# Designing a minibinder for a PAAR domain-containing protein

The target is a PAAR domain-containing protein from Pseudoalteromonas.

Target sequence: MPAISLNKAQTNLHDDYNPATVAAAQNTFKVGGEAVLCVGDVLSVHLHSKDSKLPPHAGQTVTKGAPGFTIGRKAVARVGDVSSCNAKIEDGFAQFIVGNKGGAA

Starting binder sequence: RFRFRASGVTLKELSAFLNAIAEAANAPAMKVEVPEDAENEEVDIDDFELVYEKGLTREKLEKIKRKYIKNPGRLRIIDD

Co-folded model of the target and the binder:
């Protein structure tokens, strides 16, 4: 089952684009001092790792979360949830697991 | 291990429940914070699990639930 993801979580390297950091938009639910991530939270601007002529990934957002857990009407994001640029969240809080059927990716 | 399902609980109740479990399990890293202006927001969590080193019995978890969840039927403790 996937761990809940928190502010400042990093993504994987995706399609040769560098990892991004995700910023929580909400402060209404914090675990271990960091706000949880939700659908719509913004990824940092990140560049292609090899070809500087390719456009940066900017304005990308988390697009998937746990449909059974919402805060402010936004689904809470977990490790493995995807963004608009196909980055996947890699960091989470391992002690708090949120799934909707046992944590299959 | 226990899984949990919550429906229509406030963030105040959920945070108090989670923090009481963290204290009982000696897991201070799980501390949950909710600001006063968000306390009355109701949430559902269809399926969650807490991972802690000190095992808690079902009896202990039920006591914590009854203390902090005003409508105790809204949070279910599920045996795996």
């Amino acid at each position: 089952m996937p761990a809940i993801s928190l502010n400042k979580a990093q993504t994987n390297l995706h399609d040769d684009y560098n990892p991004a950091t995700v910023a929580a938009a909400q402060n209404t639910f914090k675990v271990g001092g960091e706000a949880v991530l939700c659908v719509g939270d913004v990824l940092s601007v990140h560049l292609h790792s090899k070809d500087s002529k390719l456009p940066p990934h900017a304005g990308q957002t988390v697009t998937k979360g746990a449909p059974g857990f919402t805060i402010g009407r936004k689904a809470v994001a977990r490790v493995g949830d995807v963004s608009s640029c196909n980055a996947k969240i890699e960091d989470g809080f391992a002690q708090f697991i949120v799934g909707n059927k046992g944590g299959a990716a | 291990r226990f899984r949990f399902r919550a429906s229509g609980v406030t963030l105040k109740e959920l945070s108090a429940f989670l923090n009481a479990i963290a204290e009982a399990a000696n897991a201070p890293a799980m501390k949950v914070e909710v600001p006063e202006d968000a306390e009355n927001e109701e949430v559902d969590i269809d399926d969650f699990e807490l991972v802690y080193e000190k095992g808690l019995t079902r009896e202990k978890l039920e006591k914590i639930k009854r203390k902090y969840i005003k409508n105790p039927g809204r949070l279910r403790i599920i045996d795996d």

Every structure and binding effect described here is a computational prediction, not a measurement.

## 1. Leu11, Glu41, Val43 and Phe48

The first round mutates the binder's Leu11 to Phe, Glu41 to Ala, Val43 to Phe and Phe48 to Asn. Leu11 and Phe48 rest against the target's Phe29 and Phe96, respectively. Glu41 hydrogen-bonds to the backbone of target Gly72, and Val43 grazes target Thr70. Do these mutations give the target a stronger predicted partner than the starting design?

Result: No, a far weaker one, and the starting design remains the parent sequence. The variant cannot be placed reliably on the target. Replacing a hydrophobic ring with polar Asn48 is a plausible cause, but four simultaneous mutations leave the blame uncertain.

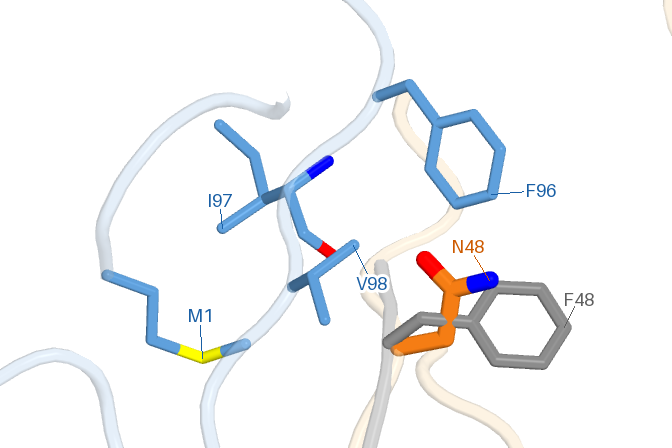
Phe48 to Asn, overlaid on the parent's pose near target Phe96, Ile97 and Val98, with the old side chain gray, the new one orange and target residues blue. The close-ups each come from a single predicted structure, whose polar contacts are dashed; the text follows the consensus of the predictions, so the two can differ.

## 2. Asp47

Binder Asp47 sits in a loop, touching target Gly99 and sharing a backbone hydrogen bond with it. Would Asp47 to Glu make predicted binding worse or better?

Result: Neither, so the parent sequence stands. Glu47 keeps both interactions and also reaches target Met1. The charge is conserved and the bond uses main-chain atoms, which probably explains why an extra methylene matters little.

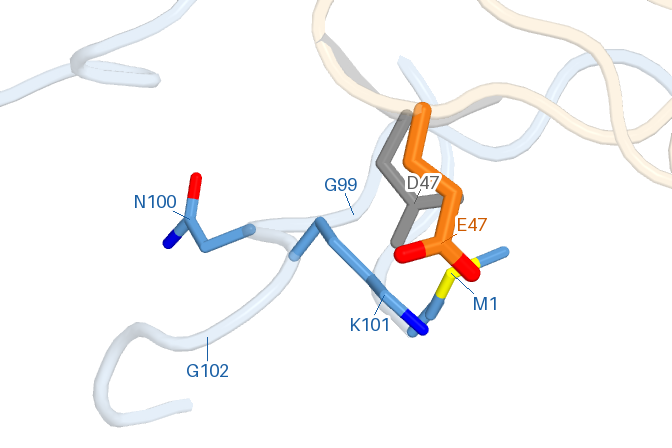
Asp47 to Glu beside target Met1 and Gly99.

## 3. Leu11, Asp46, Glu49 and Val51

Now the binder takes Leu11 to Gln, Asp46 to Val, Glu49 to His and Val51 to Asn. Leu11 lies against target Phe29, while the other three form backbone hydrogen bonds with target Gly68, Ile97 and Gln95, respectively. Does the variant gain or lose predicted affinity?

Result: It loses a great deal and is set aside. Those contacts survive, His49 touches target Met1 and Ile97, and Asn51 bonds to the backbone of target Ala94. Binder Glu41, however, loses its bond to target Gly72. The contacts hardly explain so large a drop, though polar Gln11 may be a poor neighbor for an aromatic ring.

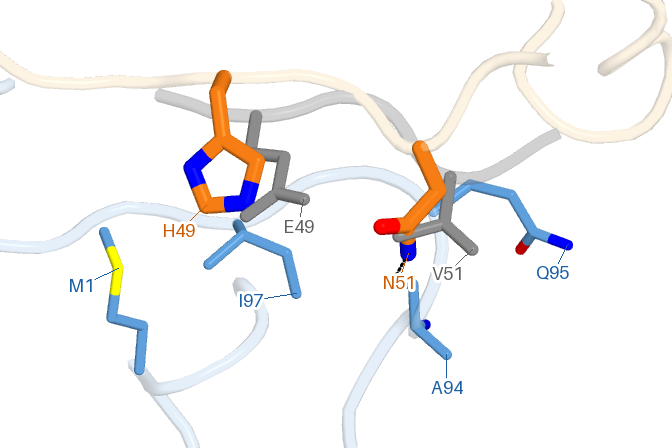
Glu49 to His and Val51 to Asn near target Met1, Ala94, Gln95 and Ile97.

## 4. Arg3, Val43, Asp44 and Phe48

This round combines Arg3 to Gln, Val43 to Thr, Asp44 to Glu and Phe48 to Leu, all in binder strands. Arg3 brushes target Met1, Val43 and Asp44 skim the target's Gly68 to Thr70 stretch, and Phe48 leans on target Phe96. Does this strengthen or weaken the modelled complex?

Result: It weakens it greatly, and the parent sequence is kept. Gln3 makes no lasting contact, but Thr43 and Glu44 gain hydrogen bonds to the backbone of target Thr70 and Phe69. Leu48 still meets target Phe96. Perhaps leucine fills that space less well than a ring, although its effect is not isolated.

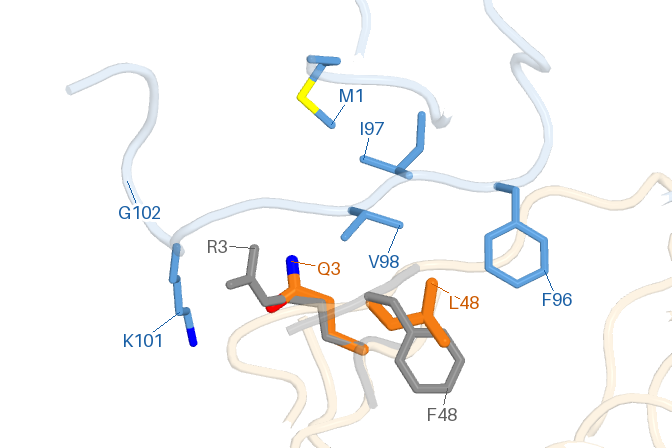
Phe48 to Leu and Arg3 to Gln near target Met1, Phe96 and Val98.

## 5. Glu33, Val34, Asp44 and Asp46

The binder's mutations are Glu33 to Gln, Val34 to Ile, Asp44 to Leu and Asp46 to Gln. Glu33 and Asp46 make backbone hydrogen bonds with target Lys30 and Gly68. Val34 lightly touches target Thr28 and Phe29, and Asp44 skims target Gly68 to Thr70. Is the variant predicted to be a stronger partner?

Result: No, a much weaker one, and it is dropped. No dependable bound arrangement emerges. Removing three negative charges together may matter, but there are no contacts to test that idea against.

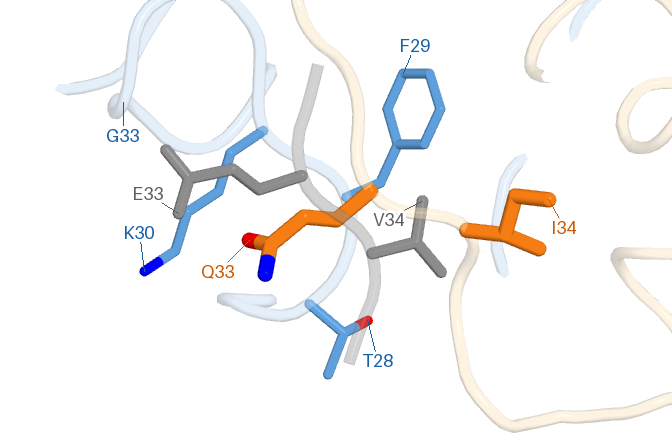
Glu33 to Gln and Val34 to Ile near target Thr28, Phe29 and Lys30.

## 6. Asp44

Asp44, in the binder's third strand, only skims target Gly68, Phe69 and Thr70. Would Asp44 to Ser make the binder worse or better in the prediction?

Result: Neither, and Asp44 stays. Serine makes the same faint contacts, suggesting that this carboxylate is dispensable, at least when another small polar group replaces it.

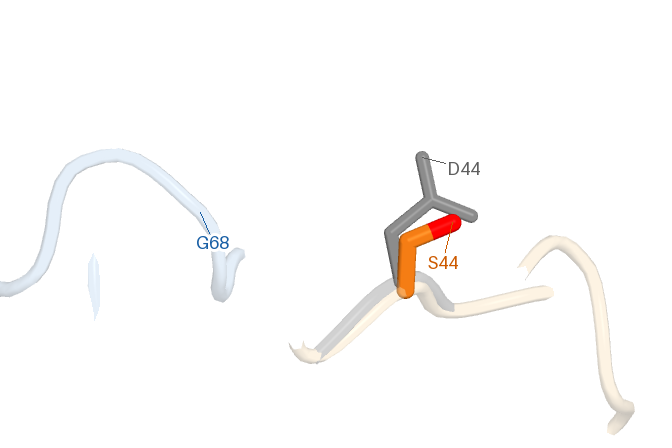
Asp44 to Ser beside target Gly68.

## 7. Glu49

Glu49, in the binder's fourth strand, pairs with target Ile97 through a backbone hydrogen bond. Does the Glu49 to Ala variant gain or lose computed affinity?

Result: It gains affinity and becomes the parent sequence. Ala49 keeps the bond and nestles against Ile97, while binder Asp46 picks up contact with target Lys101. A methyl group probably suits this hydrophobic neighbor better than a long, charged side chain that prefers water.

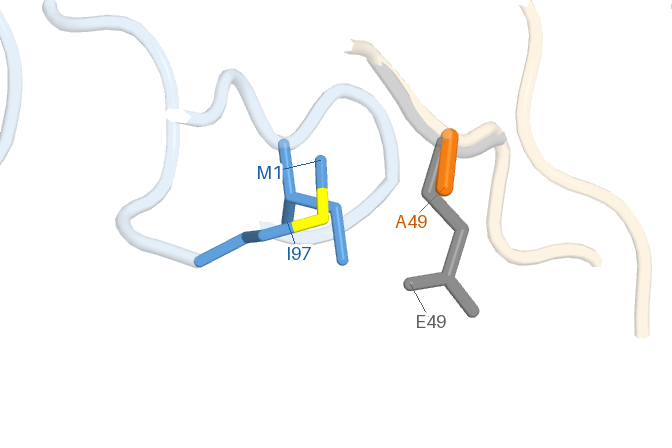
Glu49 to Ala beside target Met1 and Ile97.

## 8. Lys31, Glu33, Val34 and Tyr52

Next come Lys31 to His, Glu33 to Lys, Val34 to Phe and Tyr52 to His in the binder. Lys31 and Glu33 form backbone hydrogen bonds with target Gly32 and Lys30. Val34 grazes target Thr28 and Phe29, and Tyr52 has no persistent partner. Is the complex predicted to strengthen or weaken?

Result: It weakens sharply, so the parent sequence is unchanged. His31 keeps its bond, but Lys33 does not. Phe34 and His52 only brush target Thr28 and Gln95, and binder Phe48 loses contact with target Val98. A positive charge beside target Lys30, or extra bulk at binder position 34, may disturb the strand pairing.

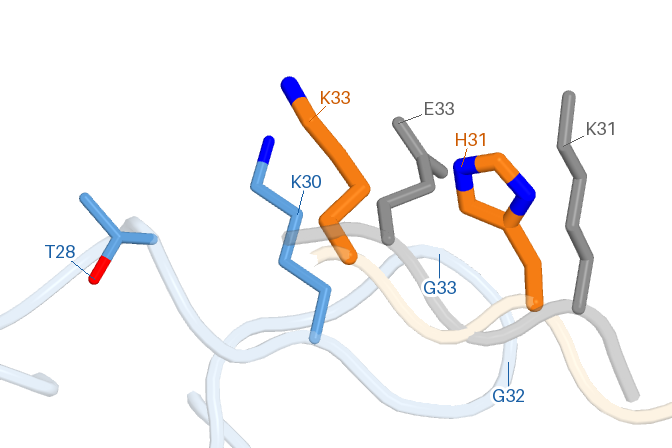
Lys31 to His and Glu33 to Lys near target Thr28, Lys30 and Gly32.

## 9. Phe48

In the parent sequence, binder Phe48 lies against target Phe96 and Val98. Does Phe48 to Lys give the target a stronger predicted partner?

Result: No, a far weaker one, and Phe48 is retained. The prediction finds no convincing way to dock the variant. This time a single mutation is responsible, probably because it puts a charge against a hydrophobic patch. The earlier losses with Asn48 and Leu48 also fit a preference for the ring.

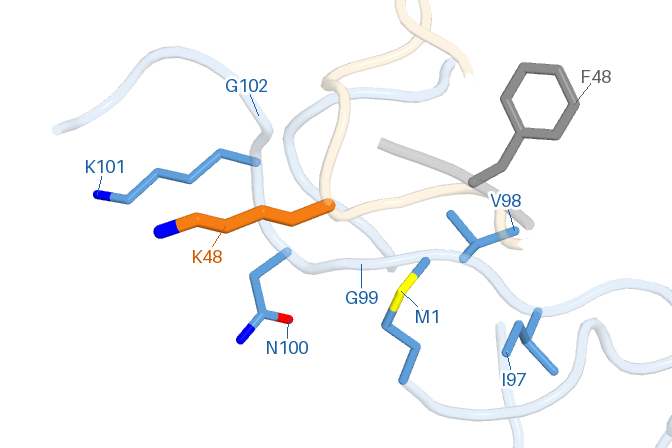
Phe48 to Lys, overlaid on the parent's pose near target Ile97, Val98 and Gly99.

## 10. Asp47

With Ala49 in place, binder Asp47 touches target Met1 and Gly99, bonding to the latter through its backbone. Would Asp47 to Glu now make modelled binding worse or better?

Result: Neither, and it is not adopted. Glu47 keeps the same partners, although binder Asp46, Phe48 and Ala49 lose their close contacts with target Lys101, Val98 and Ile97. Those individual contacts appear to be a poor guide to the outcome.

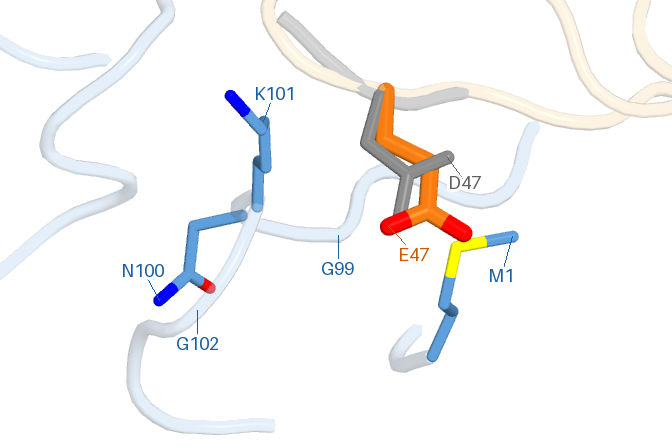
Asp47 to Glu near target Met1, Gly99 and Lys101.

## 11. Met30

Met30, in a binder loop, rests on target Phe93. Does the Met30 to Leu variant gain or lose predicted affinity?

Result: Neither; affinity is roughly conserved, and Met30 stays. Leu30 touches target Phe93 and Gln95. Both side chains are hydrophobic and similar in size, so they probably cover this surface about equally well.

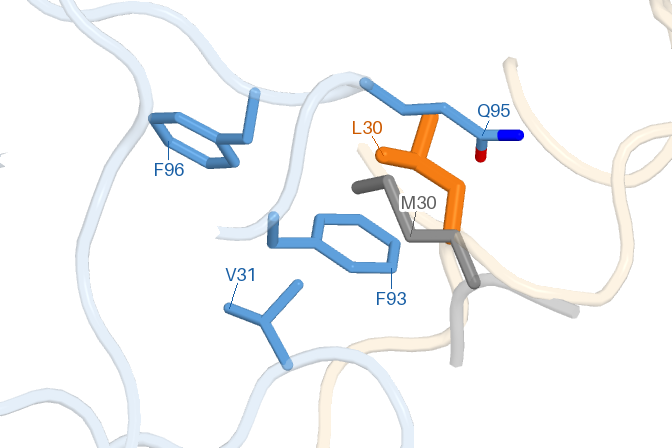
Met30 to Leu beside target Phe93 and Gln95.

## 12. Leu18, Glu41, Asp44 and Leu50

This round changes binder Leu18 to Phe, Glu41 to Leu, Asp44 to Asn and Leu50 to Asn. Both original leucines press against target Phe96, Glu41 bonds to the backbone of target Gly72, and Asp44 skims target Gly68 to Thr70. Does this strengthen or weaken the computed complex?

Result: It weakens it severely, and the variant is discarded. Its position on the target is unresolved. Phe18 could crowd the hydrophobic cluster, Asn50 makes that cluster more polar, and Leu41 has no side-chain group for hydrogen bonding. Any of these might contribute.

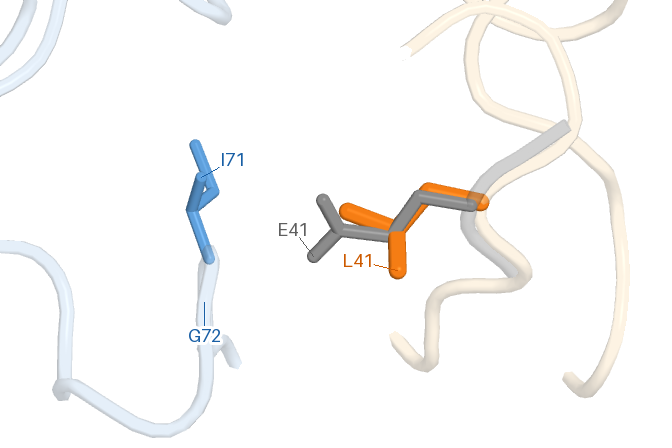
Glu41 to Leu, overlaid on the parent's pose beside target Ile71 and Gly72.

## 13. Leu14, Met30, Asp44 and Asp46

Consider binder Leu14 to His, Met30 to Tyr, Asp44 to Leu and Asp46 to Lys. Leu14 and Met30 contact target Phe29 and Phe93, and Asp44 skims target Gly68 to Thr70. Asp46 bonds through its backbone to target Gly68 and touches target Lys101. Is the target expected to get a stronger partner?

Result: No, a much weaker one, so the parent sequence holds. Tyr30 meets target Phe93 and Gln95, Leu44 gains backbone bonds with target Phe69 and Thr70, and binder Arg3 reaches target Met1. But His14 loses its hold on the target, and Lys46 trades target Lys101 for Gly102 and Gly103. Lost hydrophobic contact and charge repulsion may outweigh the additions.

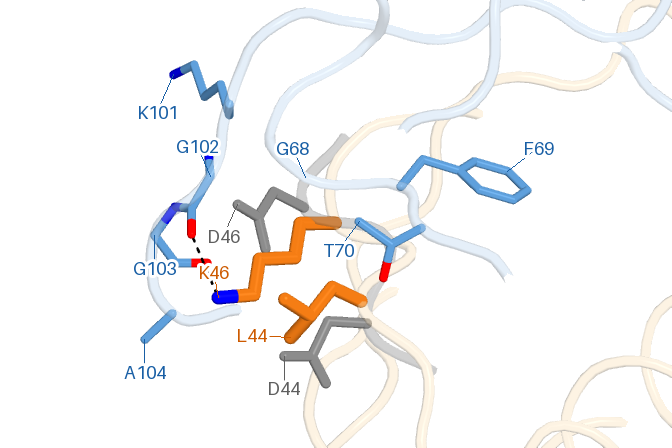
Asp46 to Lys and Asp44 to Leu near target Gly68, Phe69, Thr70 and Lys101.

## 14. Leu18, Pro35, Asp47 and Tyr52

Here the binder takes Leu18 to Ile, Pro35 to Ala, Asp47 to Glu and Tyr52 to Leu. Leu18 contacts target Phe96, Pro35 target Thr28, and Asp47 target Met1 and Gly99. Tyr52 stays largely clear of the target. Would predicted binding be worse or better?

Result: Better, and all four mutations enter the parent sequence. Ile18 keeps target Phe96, Glu47 keeps target Met1 and the Gly99 bond, and Leu52 remains unengaged. Ala35 adds a backbone hydrogen bond with target Thr28, plausibly because alanine has the amide hydrogen that proline lacks. Elsewhere, binder Leu14 shifts from target Phe29 to Phe69, and binder Asp46 loses its bond to target Gly68. Glu47 alone has twice made little difference, but no single mutation can be credited.

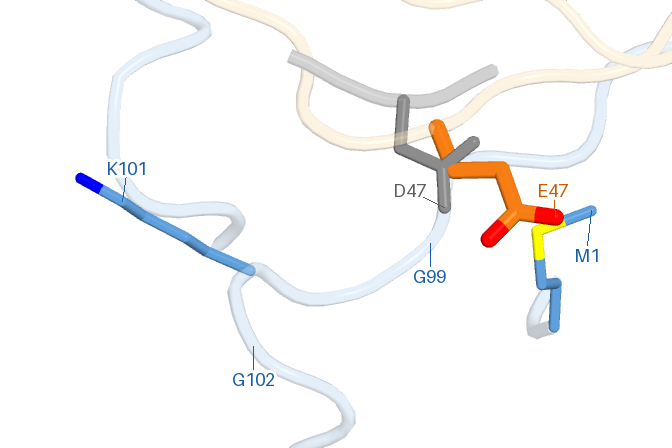
Asp47 to Glu near target Met1, Gly99, Lys101 and Gly102.

## 15. Ala29, Glu33, Asp44 and Ala49

The binder's mutations are Ala29 to Leu, Glu33 to Asp, Asp44 to Ser and Ala49 to Arg. Ala29 grazes target Val31, Gly32, Phe93 and Gln95. Backbone hydrogen bonds join Glu33 to target Lys30, Asp44 to target Gly68 and Phe69, and Ala49 to target Ile97. Does the variant gain or lose modelled affinity?

Result: It loses affinity and is not kept. Leu29 remains peripheral, and Asp33 and Arg49 keep their bonds, but Ser44 bonds only to target Phe69. Binder Leu14 loses contact with that residue, and binder Glu41 loses a bond to target Thr70. Arg49 returns a long, charged side chain to the vicinity of target Ile97, which may undo alanine's benefit.

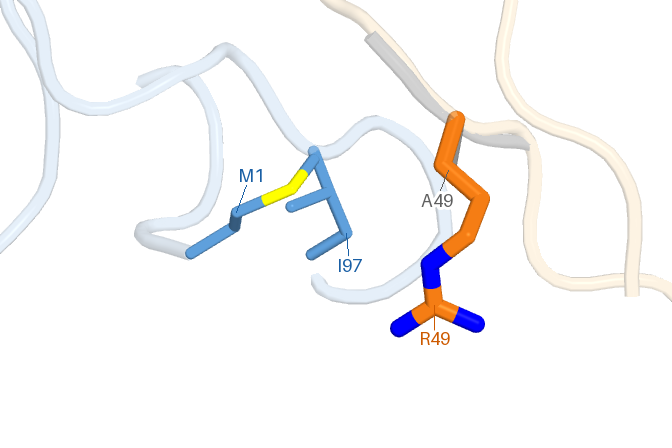
Ala49 to Arg beside target Met1 and Ile97.

## 16. Ala29

Ala29, in a binder loop, has only glancing contact with target Val31, Gly32, Phe93 and Gln95. Does Ala29 to Gly strengthen or weaken the predicted complex?

Result: It does neither, and Ala29 stays. Gly29 still brushes target Gly32 and Phe93, so the methyl group seems to contribute little.

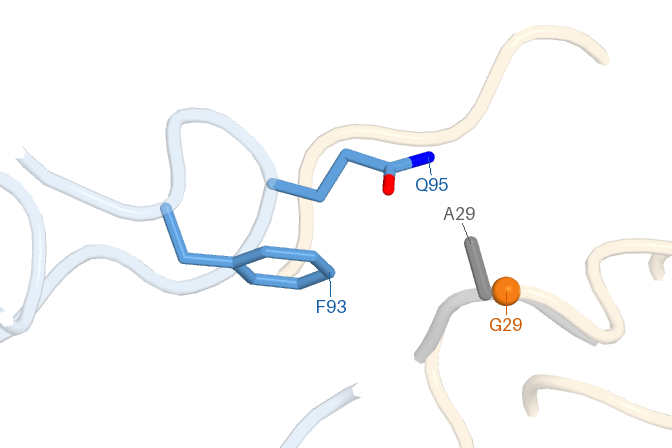
Ala29 to Gly near target Phe93 and Gln95.

## 17. Leu11

Leu11, in the binder's first helix, sits against target Phe29. Does Leu11 to Tyr give the target a stronger computed partner?

Result: No, an equivalent one, and Leu11 is kept. Tyr11 contacts target Thr28 and Phe29. Binder Leu14 moves back from target Phe69 to Phe29, while binder Val34 loses Phe29, so gains and losses may cancel. Since a ring fits here, Phe11 is a less likely culprit in the first round.

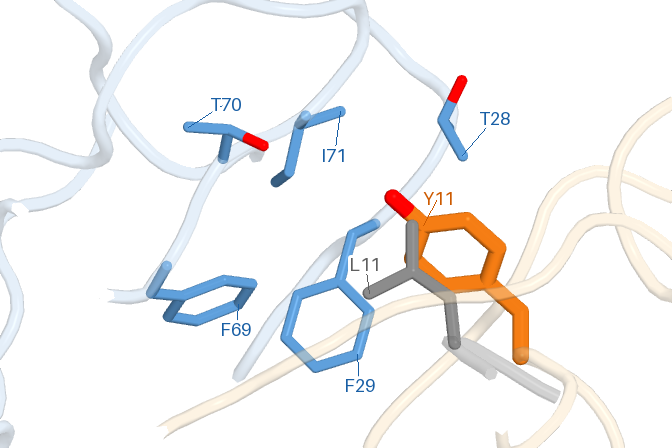
Leu11 to Tyr near target Thr28, Phe29 and Phe69.

## What this target wants from a binder

The best design comes from round 14 and carries Leu18 to Ile, Pro35 to Ala, Asp47 to Glu, Glu49 to Ala and Tyr52 to Leu. It is predicted to bind far better than the starting design, with a confidently modelled interface.

Final binder sequence: RFRFRASGVTLKELSAFINAIAEAANAPAMKVEVAEDAENEEVDIDEFALVLEKGLTREKLEKIKRKYIKNPGRLRIIDD

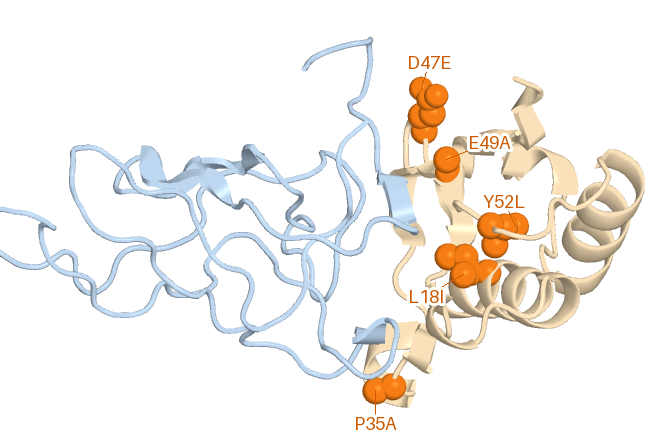
The final complex, with the target pale blue, the binder pale orange and side chains that differ from the start shown as orange spheres.

The predictions favor hydrophobic side chains against the target's phenylalanines. Binder Leu11, Val32 and Val34 cover Phe29; Leu14, Val43 and Ile45 cover Phe69; Ile18, Phe48 and Leu50 cover Phe96; and Met30 covers Phe93. The case for keeping Phe48 is the clearest, while Tyr11 and Leu30 are tolerated.

They also favor backbone pairing. Binder residues 31, 33 and 35 bond to target Gly32, Lys30 and Thr28, residue 44 to target Gly68 and Phe69, and residues 47, 49 and 51 to target Gly99, Ile97 and Gln95. Small, nonpolar alanine is preferred at binder position 49, and may help at 35 by offering an amide hydrogen. Either Asp or Glu serves at 47.

On weaker evidence, drawn from combined mutations, the predictions favor keeping binder Glu41 for its hydrogen bonds around target Thr70 to Arg73, and Glu33 and Asp46 near target Lys30 and Lys101. They disfavor a charge at binder position 48 and, more tentatively, polar residues in the other hydrophobic clusters, positive charges beside those target lysines, and long, charged side chains at 49.